User: Which surface does this nanobody cover on its target, a DUF4258 domain-containing protein from Candidatus Methanofastidiosa?

Target: MPQNQKNEVQELKEKLKLFSKDNVQYSDHFLIRMAQRDGNLEEVIALLLNPEKLVYFYKEKSNQGEIVYNLHFKISNTKTLKLPVIINRSGHKNLYIITYIMIYEPWKKAAKKWIY

Starting nanobody: QVQLVESGGGLVQAGGSLRLSCAVSGRVSSIDDVGWFRQAPGKEREFVAGINWYSGRTYVADSAKGRFTISRDNAKNSVYLQMDSLKPEDTALYYCAAIDFPLGDDIRQSYLYEYWGQGTQVTVSS

Co-folded model of the target and the binder:
Amino acid sequence: MPQNQKNEVQELKEKLKLFSKDNVQYSDHFLIRMAQRDGNLEEVIALLLNPEKLVYFYKEKSNQGEIVYNLHFKISNTKTLKLPVIINRSGHKNLYIITYIMIYEPWKKAAKKWIY
Amino acid sequence: QVQLVESGGGLVQAGGSLRLSCAVSGRVSSIDDVGWFRQAPGKEREFVAGINWYSGRTYVADSAKGRFTISRDNAKNSVYLQMDSLKPEDTALYYCAAIDFPLGDDIRQSYLYEYWGQGTQVTVSS
Repeated sequence: MPQNQKNEVQELKEKLKLFSKDNVQYSDHFLIRMAQRDGNLEEVIALLLNPEKLVYFYKEKSNQGEIVYNLHFKISNTKTLKLPVIINRSGHKNLYIITYIMIYEPWKKAAKKWIY
Repeated sequence: QVQLVESGGGLVQAGGSLRLSCAVSGRVSSIDDVGWFRQAPGKEREFVAGINWYSGRTYVADSAKGRFTISRDNAKNSVYLQMDSLKPEDTALYYCAAIDFPLGDDIRQSYLYEYWGQGTQVTVSS
């Protein structure tokens, strides 16, 4: 991983730690996908707010012009959880989770699809 | 689990044509939408075209309208992108992607796609 990417991940971890459980919001789409993948909301919140397992991210714009952070968490040597989130949506202090994507690959392989 | 494998990329002169194929395997019955995305060096991945697996309804990005056609062959579990009148600006790595379970969301949003192929390179020379 390039050195500036490691610095960016560490900076994002420090930013995420500034949020609390009451700041976490999510779409109905996220709830449905999490349920389909046998996920647990309390575990997702813990991953976001204590983000030791965050290993990679990339940014993109939504159709509405918001910056989407595609967060990648190492769940195991064979599983990566991808959470697309918007930070401070509409200018309010929040973490808005768009969906829940479980990738059955090691995180470096999952991230390789997005590293050009 | 769903697996996607793209093929059909290559080098072509401007004005030429290519046909990309996306073979879908695994739990194919759960697939709702299949889309093509592309990414040029240093640029964000962008939507090119998509098709609903069951209805056959298609969506084509403005940059590709009139030049690219997406189609499906459900008997072969495949989706095709016919690319005509290619321009150097179409040079990119092209990815096939799929959405599991219909939610009625905008299929142009890459962060909603759960399964991705490894990509096939298209290079258009001037």

Model: The binder's CDR3 loop covers a helical face bearing target His29, Ile32, Arg33, Gln36 and Arg37, plus a strand-and-loop patch around Glu60, Asn63, Val68 and Ile98. Its framework meets target Lys113, Trp114 and Tyr116. Numbering is sequential along each chain, not an antibody scheme. All structures and outcomes here are computed, with no experimental check.

User: What is the net effect of Q109S/E114V on the starting design?

Model: A predicted net loss in binding. In the original CDR3, Gln109 hydrogen-bonds to the backbone of target Asn63, and Glu114 forms salt bridges with target Arg33 and Arg37. Serine is shorter and valine uncharged, so either mutation could hurt, but the variant has no reliable pose to inspect. The starting design remains the current lead.

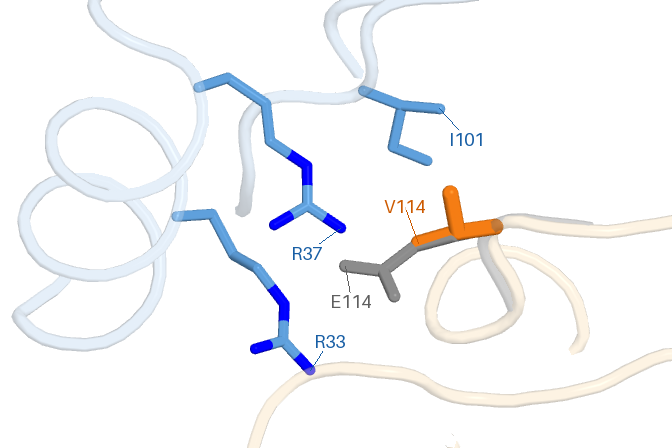
E114V laid onto the earlier pose, with the old side chain gray, the new one orange, and target Arg33, Arg37 and Ile101 blue. These views use one predicted model apiece and draw its polar contacts as dashes; the text goes by what most predictions agree on, which may be fewer bonds.

User: Would Q109R/S110G disrupt binding?

Model: Yes, modelled binding is disrupted. Binder Gln109 and Ser110 hydrogen-bond to target Asn63 and Glu60, respectively. Arginine adds bulk and charge, while glycine removes a hydroxyl and may loosen the loop. With the variant's placement uncertain, neither can be singled out.

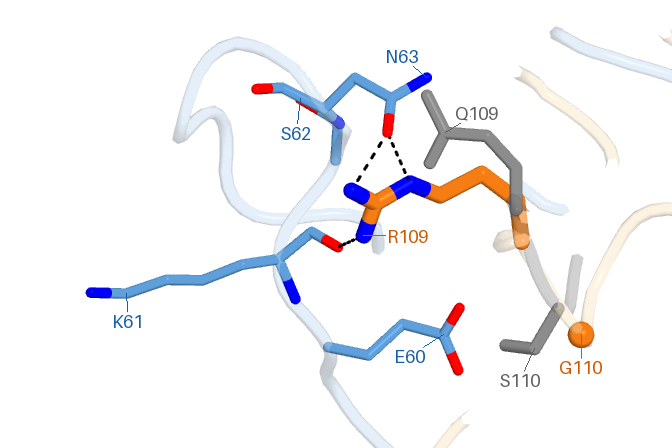
Q109R/S110G beside target Glu60, Lys61, Ser62 and Asn63.

User: Could Y54R cost the binder some grip?

Model: No, the predicted grip tightens greatly. This CDR2 position makes no lasting target contact as either tyrosine or arginine. Binder Trp116 newly rests against target Lys113, but the contacts don't explain so large a gain. The Y54R variant becomes the current lead.

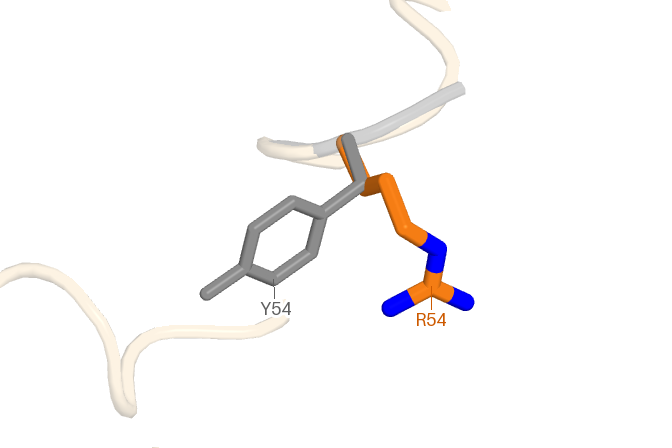
Y54R, with no target residue near enough to draw.

User: Does L103H/S110I make this a better binder?

Model: No, it is predicted to be a far worse one. In CDR3, Leu103 lies against target His29 and Ser110 bonds to target Glu60. Histidine makes the first position more polar, and isoleucine's side chain cannot hydrogen-bond. Either may matter, though no trustworthy pose emerges.

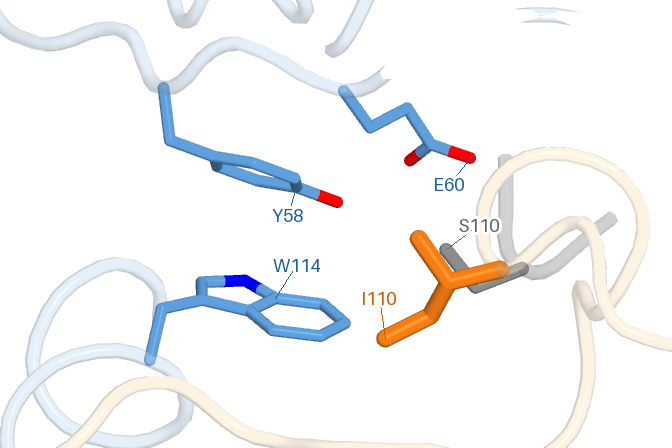
S110I near target Tyr58, Glu60 and Trp114.

User: If the binder carried L112M/E114D, would binding get stronger?

Model: Yes, it is expected to strengthen. In CDR3, Leu112 only grazes target Ile98, whereas flexible methionine settles against it. The shorter Asp114 keeps the bridge to target Arg37 but loses Arg33 and Ile101. Binder Leu103 and Asp105 pick up Arg33, while binder Trp116 leaves target Lys113. This round cannot apportion credit, and both mutations join the current lead.

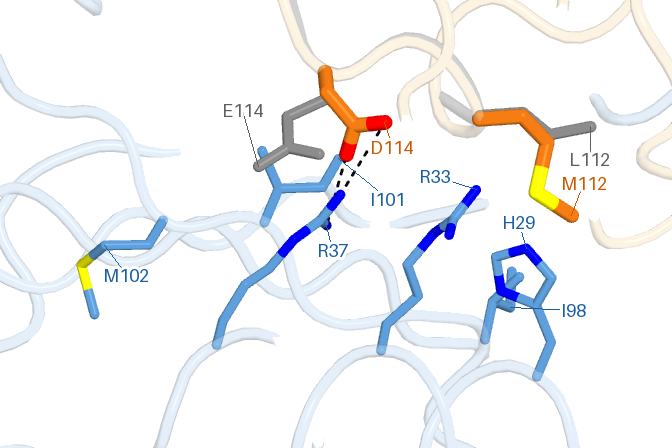
L112M/E114D with target His29, Arg33, Arg37, Ile98 and Ile101.

User: Can you tell me whether Y111L damages the interface?

Model: Yes, predicted binding suffers badly. CDR3's Tyr111 spans target Glu60, Ser62, Val68, Pro84 and Ile98, while leucine reaches only Glu60 and Val68. Binder Gln109 and Met112 also lose packing, suggesting that the broad ring both fills this patch and supports its neighbours.

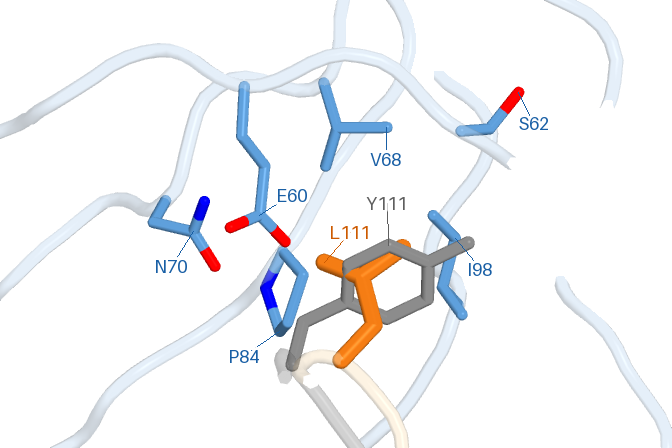
Y111L among target Glu60, Ser62, Val68, Pro84 and Ile98.

User: What is the net effect of D100M?

Model: A net loss in computed binding. This CDR3 residue keeps its backbone hydrogen bond to target Arg33, but methionine cannot replace aspartate's salt bridge to Arg37. Packing also shifts elsewhere along the loop, though the missing charge is the simplest explanation.

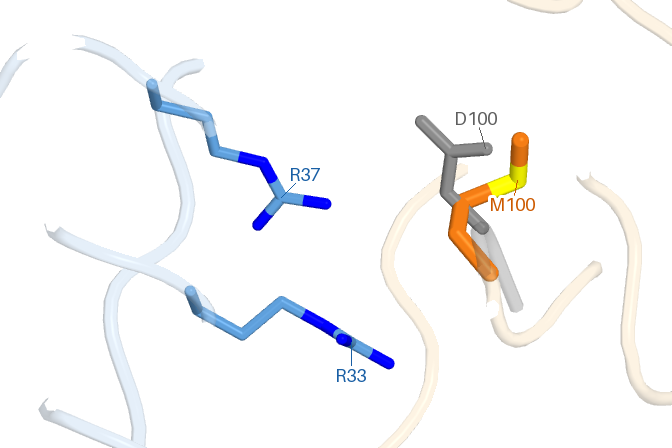
D100M beside target Arg33 and Arg37.

User: Would S110Q disrupt binding?

Model: Yes, severely, in the prediction. Like serine, binder Gln110 hydrogen-bonds to target Glu60, and it adds packing against target Glu60 and Trp114. Those contacts don't account for the loss; perhaps the longer side chain fits only with strain.

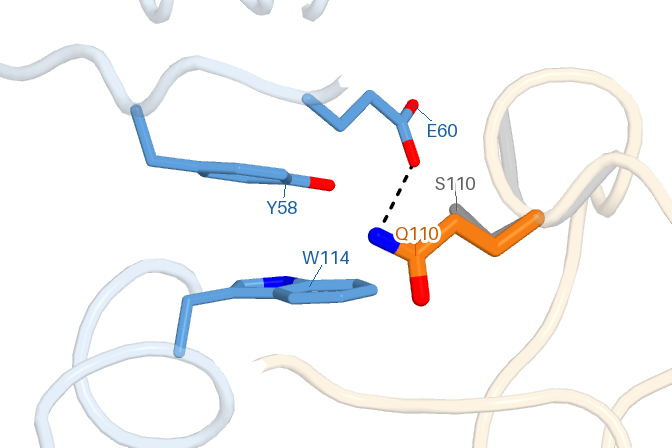
S110Q with target Tyr58, Glu60 and Trp114.

User: Could the reversal D114E cost some grip?

Model: No, the modelled grip tightens. Binder Asp114 bridges only to target Arg37, while glutamate, one carbon longer, reaches Arg33 too and lies against Ile101. Binder Phe101 gains a backbone bond to target Gln36, and Pro102 engages target His29 and Ile32 as binder Leu103 leaves the helix. The current lead is now Y54R/L112M, which points to methionine as the source of the earlier paired gain.

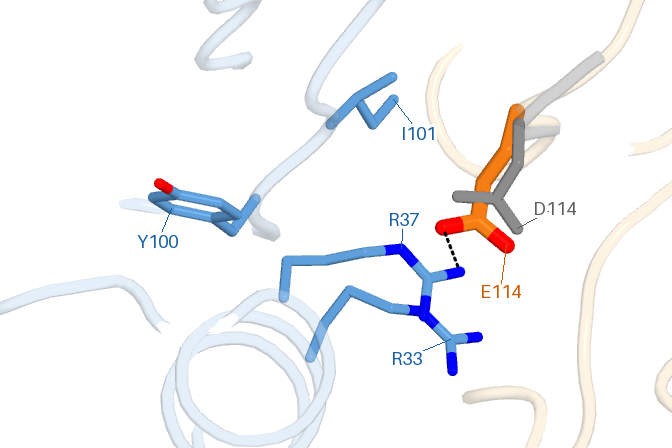
D114E near target Arg33, Arg37, Tyr100 and Ile101.

User: Does G104Q make it a better binder?

Model: No, a worse one by prediction. CDR3's Gly104 just brushes target His29. Glutamine presses against that ring, but binder Pro102 loses its backbone bond there and Glu114 loses packing against target Arg33. A side chain here may disturb the loop's shape.

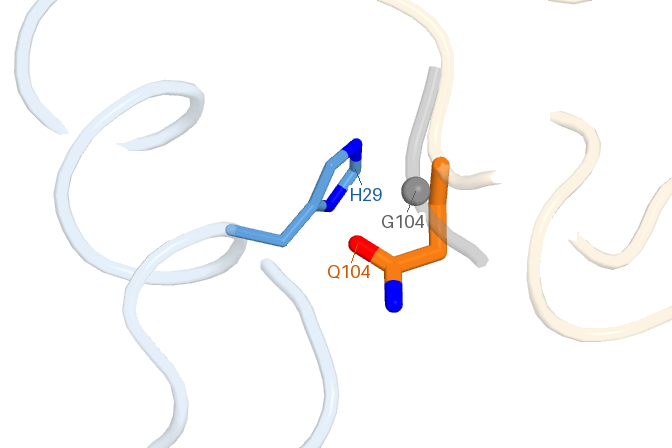
G104Q beside target His29.

User: With P102N, would binding get stronger?

Model: No, it is expected to weaken sharply. Binder Pro102 rests on target Ile32 and makes backbone hydrogen bonds to His29 and Arg33; asparagine scarcely reaches Arg33. Binder Leu103 and Asp105 regain helix contacts, but Phe101, Met112 and Glu114 each lose some. Proline's rigid ring probably holds the backbone in register with the helix.

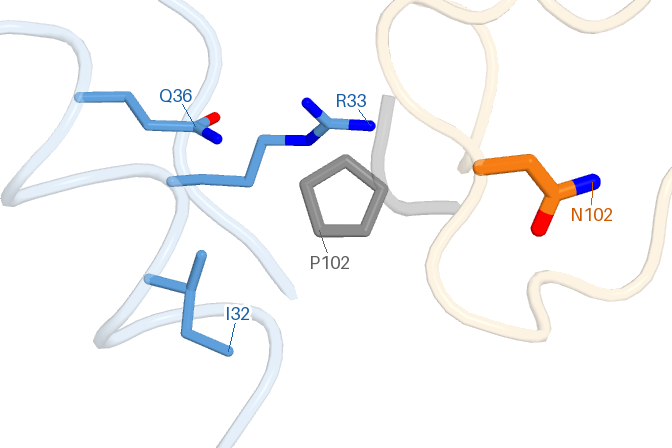
P102N with target Ile32, Arg33 and Gln36.

User: Can you tell whether E114S damages the interface?

Model: Yes, computed binding suffers greatly. Binder Ser114 hydrogen-bonds to target Arg33, but glutamate's salt bridges to Arg33 and Arg37 are gone, along with its packing. Taken with the aspartate result, this suggests that both charge and reach matter.

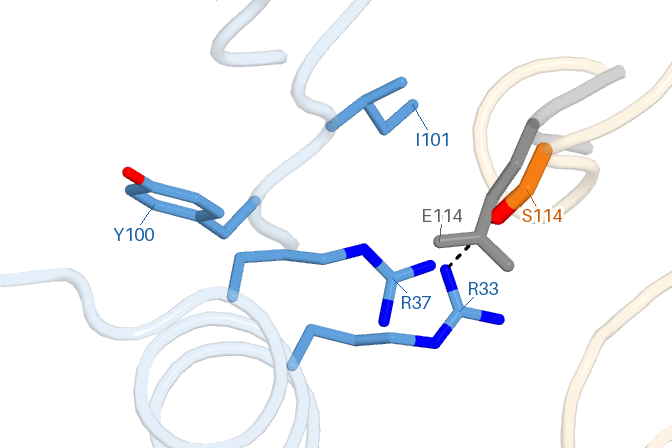
E114S facing target Arg33, Arg37, Tyr100 and Ile101.

User: What is the net effect of F101Y/P102Q?

Model: A large predicted loss in binding. Binder residue 101 keeps its backbone bond to target Arg33 but loses Gln36. Gln102 merely skims target Arg33, giving up proline's backbone bonds and packing, although binder Leu103 and Asp105 regain helix contacts. Losing proline may suffice, as P102N suggests, so tyrosine's own effect is unknown.

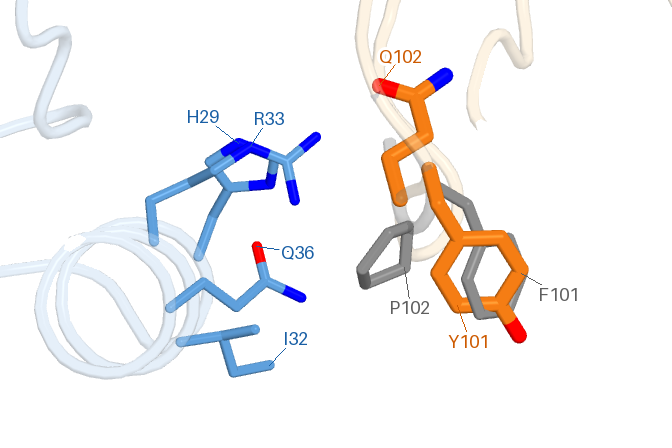
F101Y/P102Q along target His29, Ile32, Arg33 and Gln36.

User: Would G104N disrupt binding?

Model: Yes, predicted binding weakens. Binder Asn104 leans on target His29, which glycine hardly meets, so lost contacts don't explain it. Since glutamine also fares worse, the loop may need glycine's small size or backbone freedom.

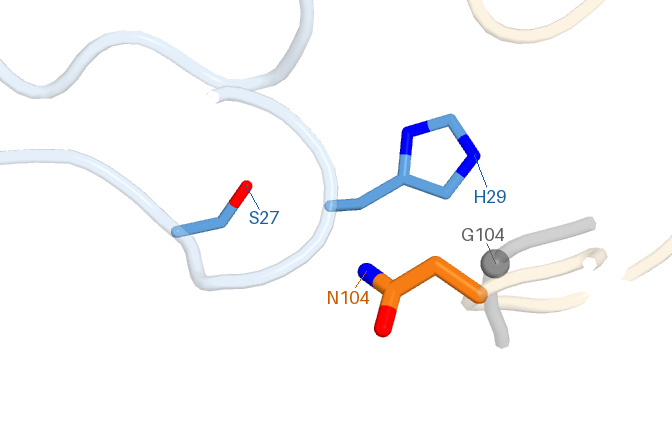
G104N near target Ser27 and His29.

User: Could R108G/S110F cost some grip?

Model: Yes, the modelled grip loosens drastically. CDR3's Arg108 has only a glancing contact with target Asn63, while Ser110 bonds to target Glu60. The variant cannot be placed reliably. Bulky phenylalanine may crowd position 110, but losing arginine could contribute too.

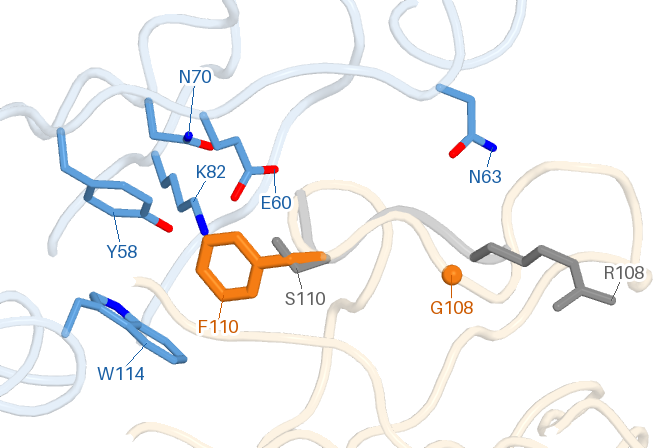
R108G/S110F among target Tyr58, Glu60, Asn63 and Trp114.

User: Does F101L/Y113Q make it a better binder?

Model: No, it is computed to be much worse. In CDR3, Phe101's backbone bonds to target Arg33 and Gln36, and Tyr113 only grazes target Ile101. Their rings may brace the loop, but without a dependable pose for the variant, the cause stays unresolved.

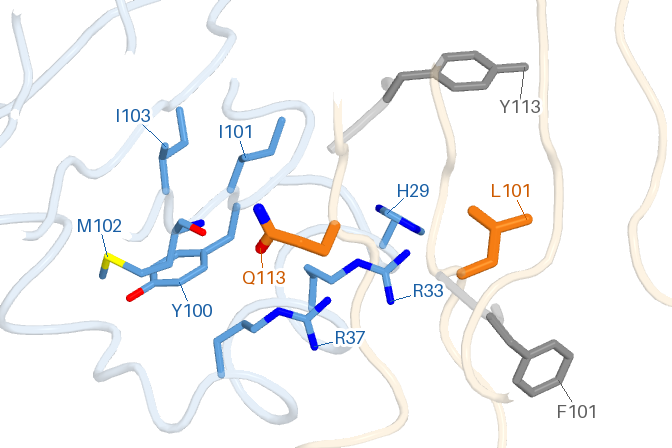
F101L/Y113Q laid onto the earlier pose, near target His29, Arg33, Arg37 and Ile101.

User: Which design comes out best, and what does this target want?

Model: The best is Y54R/L112M, with a confidently modelled interface and far better predicted binding than the start.

Final nanobody: QVQLVESGGGLVQAGGSLRLSCAVSGRVSSIDDVGWFRQAPGKEREFVAGINWRSGRTYVADSAKGRFTISRDNAKNSVYLQMDSLKPEDTALYYCAAIDFPLGDDIRQSYMYEYWGQGTQVTVSS

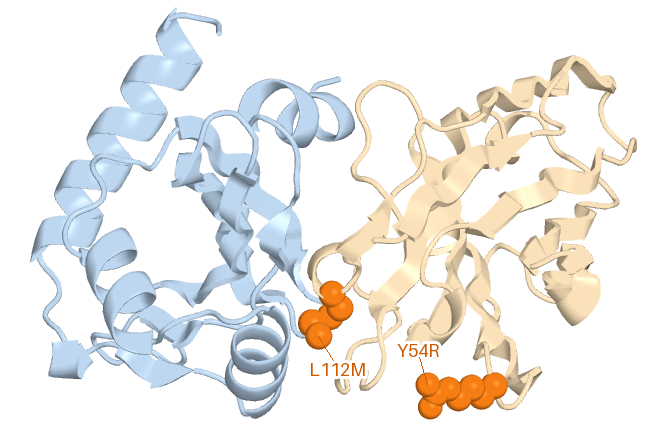
The whole complex, with the target pale blue, the binder pale orange and the Y54R/L112M side chains as orange spheres.

The predictions favor acidic binder residues facing the target's arginines: Asp100 for Arg37, and the longer Glu114 for both Arg33 and Arg37. They favor a broad aromatic Tyr111 over the patch around target Val68, and a small, polar Ser110 beside target Glu60. Rigid Pro102 and tiny Gly104 appear to let CDR3's backbone meet the helix, while framework Gln39, Arg45 and Trp116 cover the target's C-terminal end.

Binder Met112, which ends up against target His29, is also favored, as is Arg54, for reasons the contacts leave open. The predictions argue against neutralizing either acid, shrinking Tyr111, replacing Pro102, or enlarging positions 104 and 110, where added contact comes with weaker modelled binding.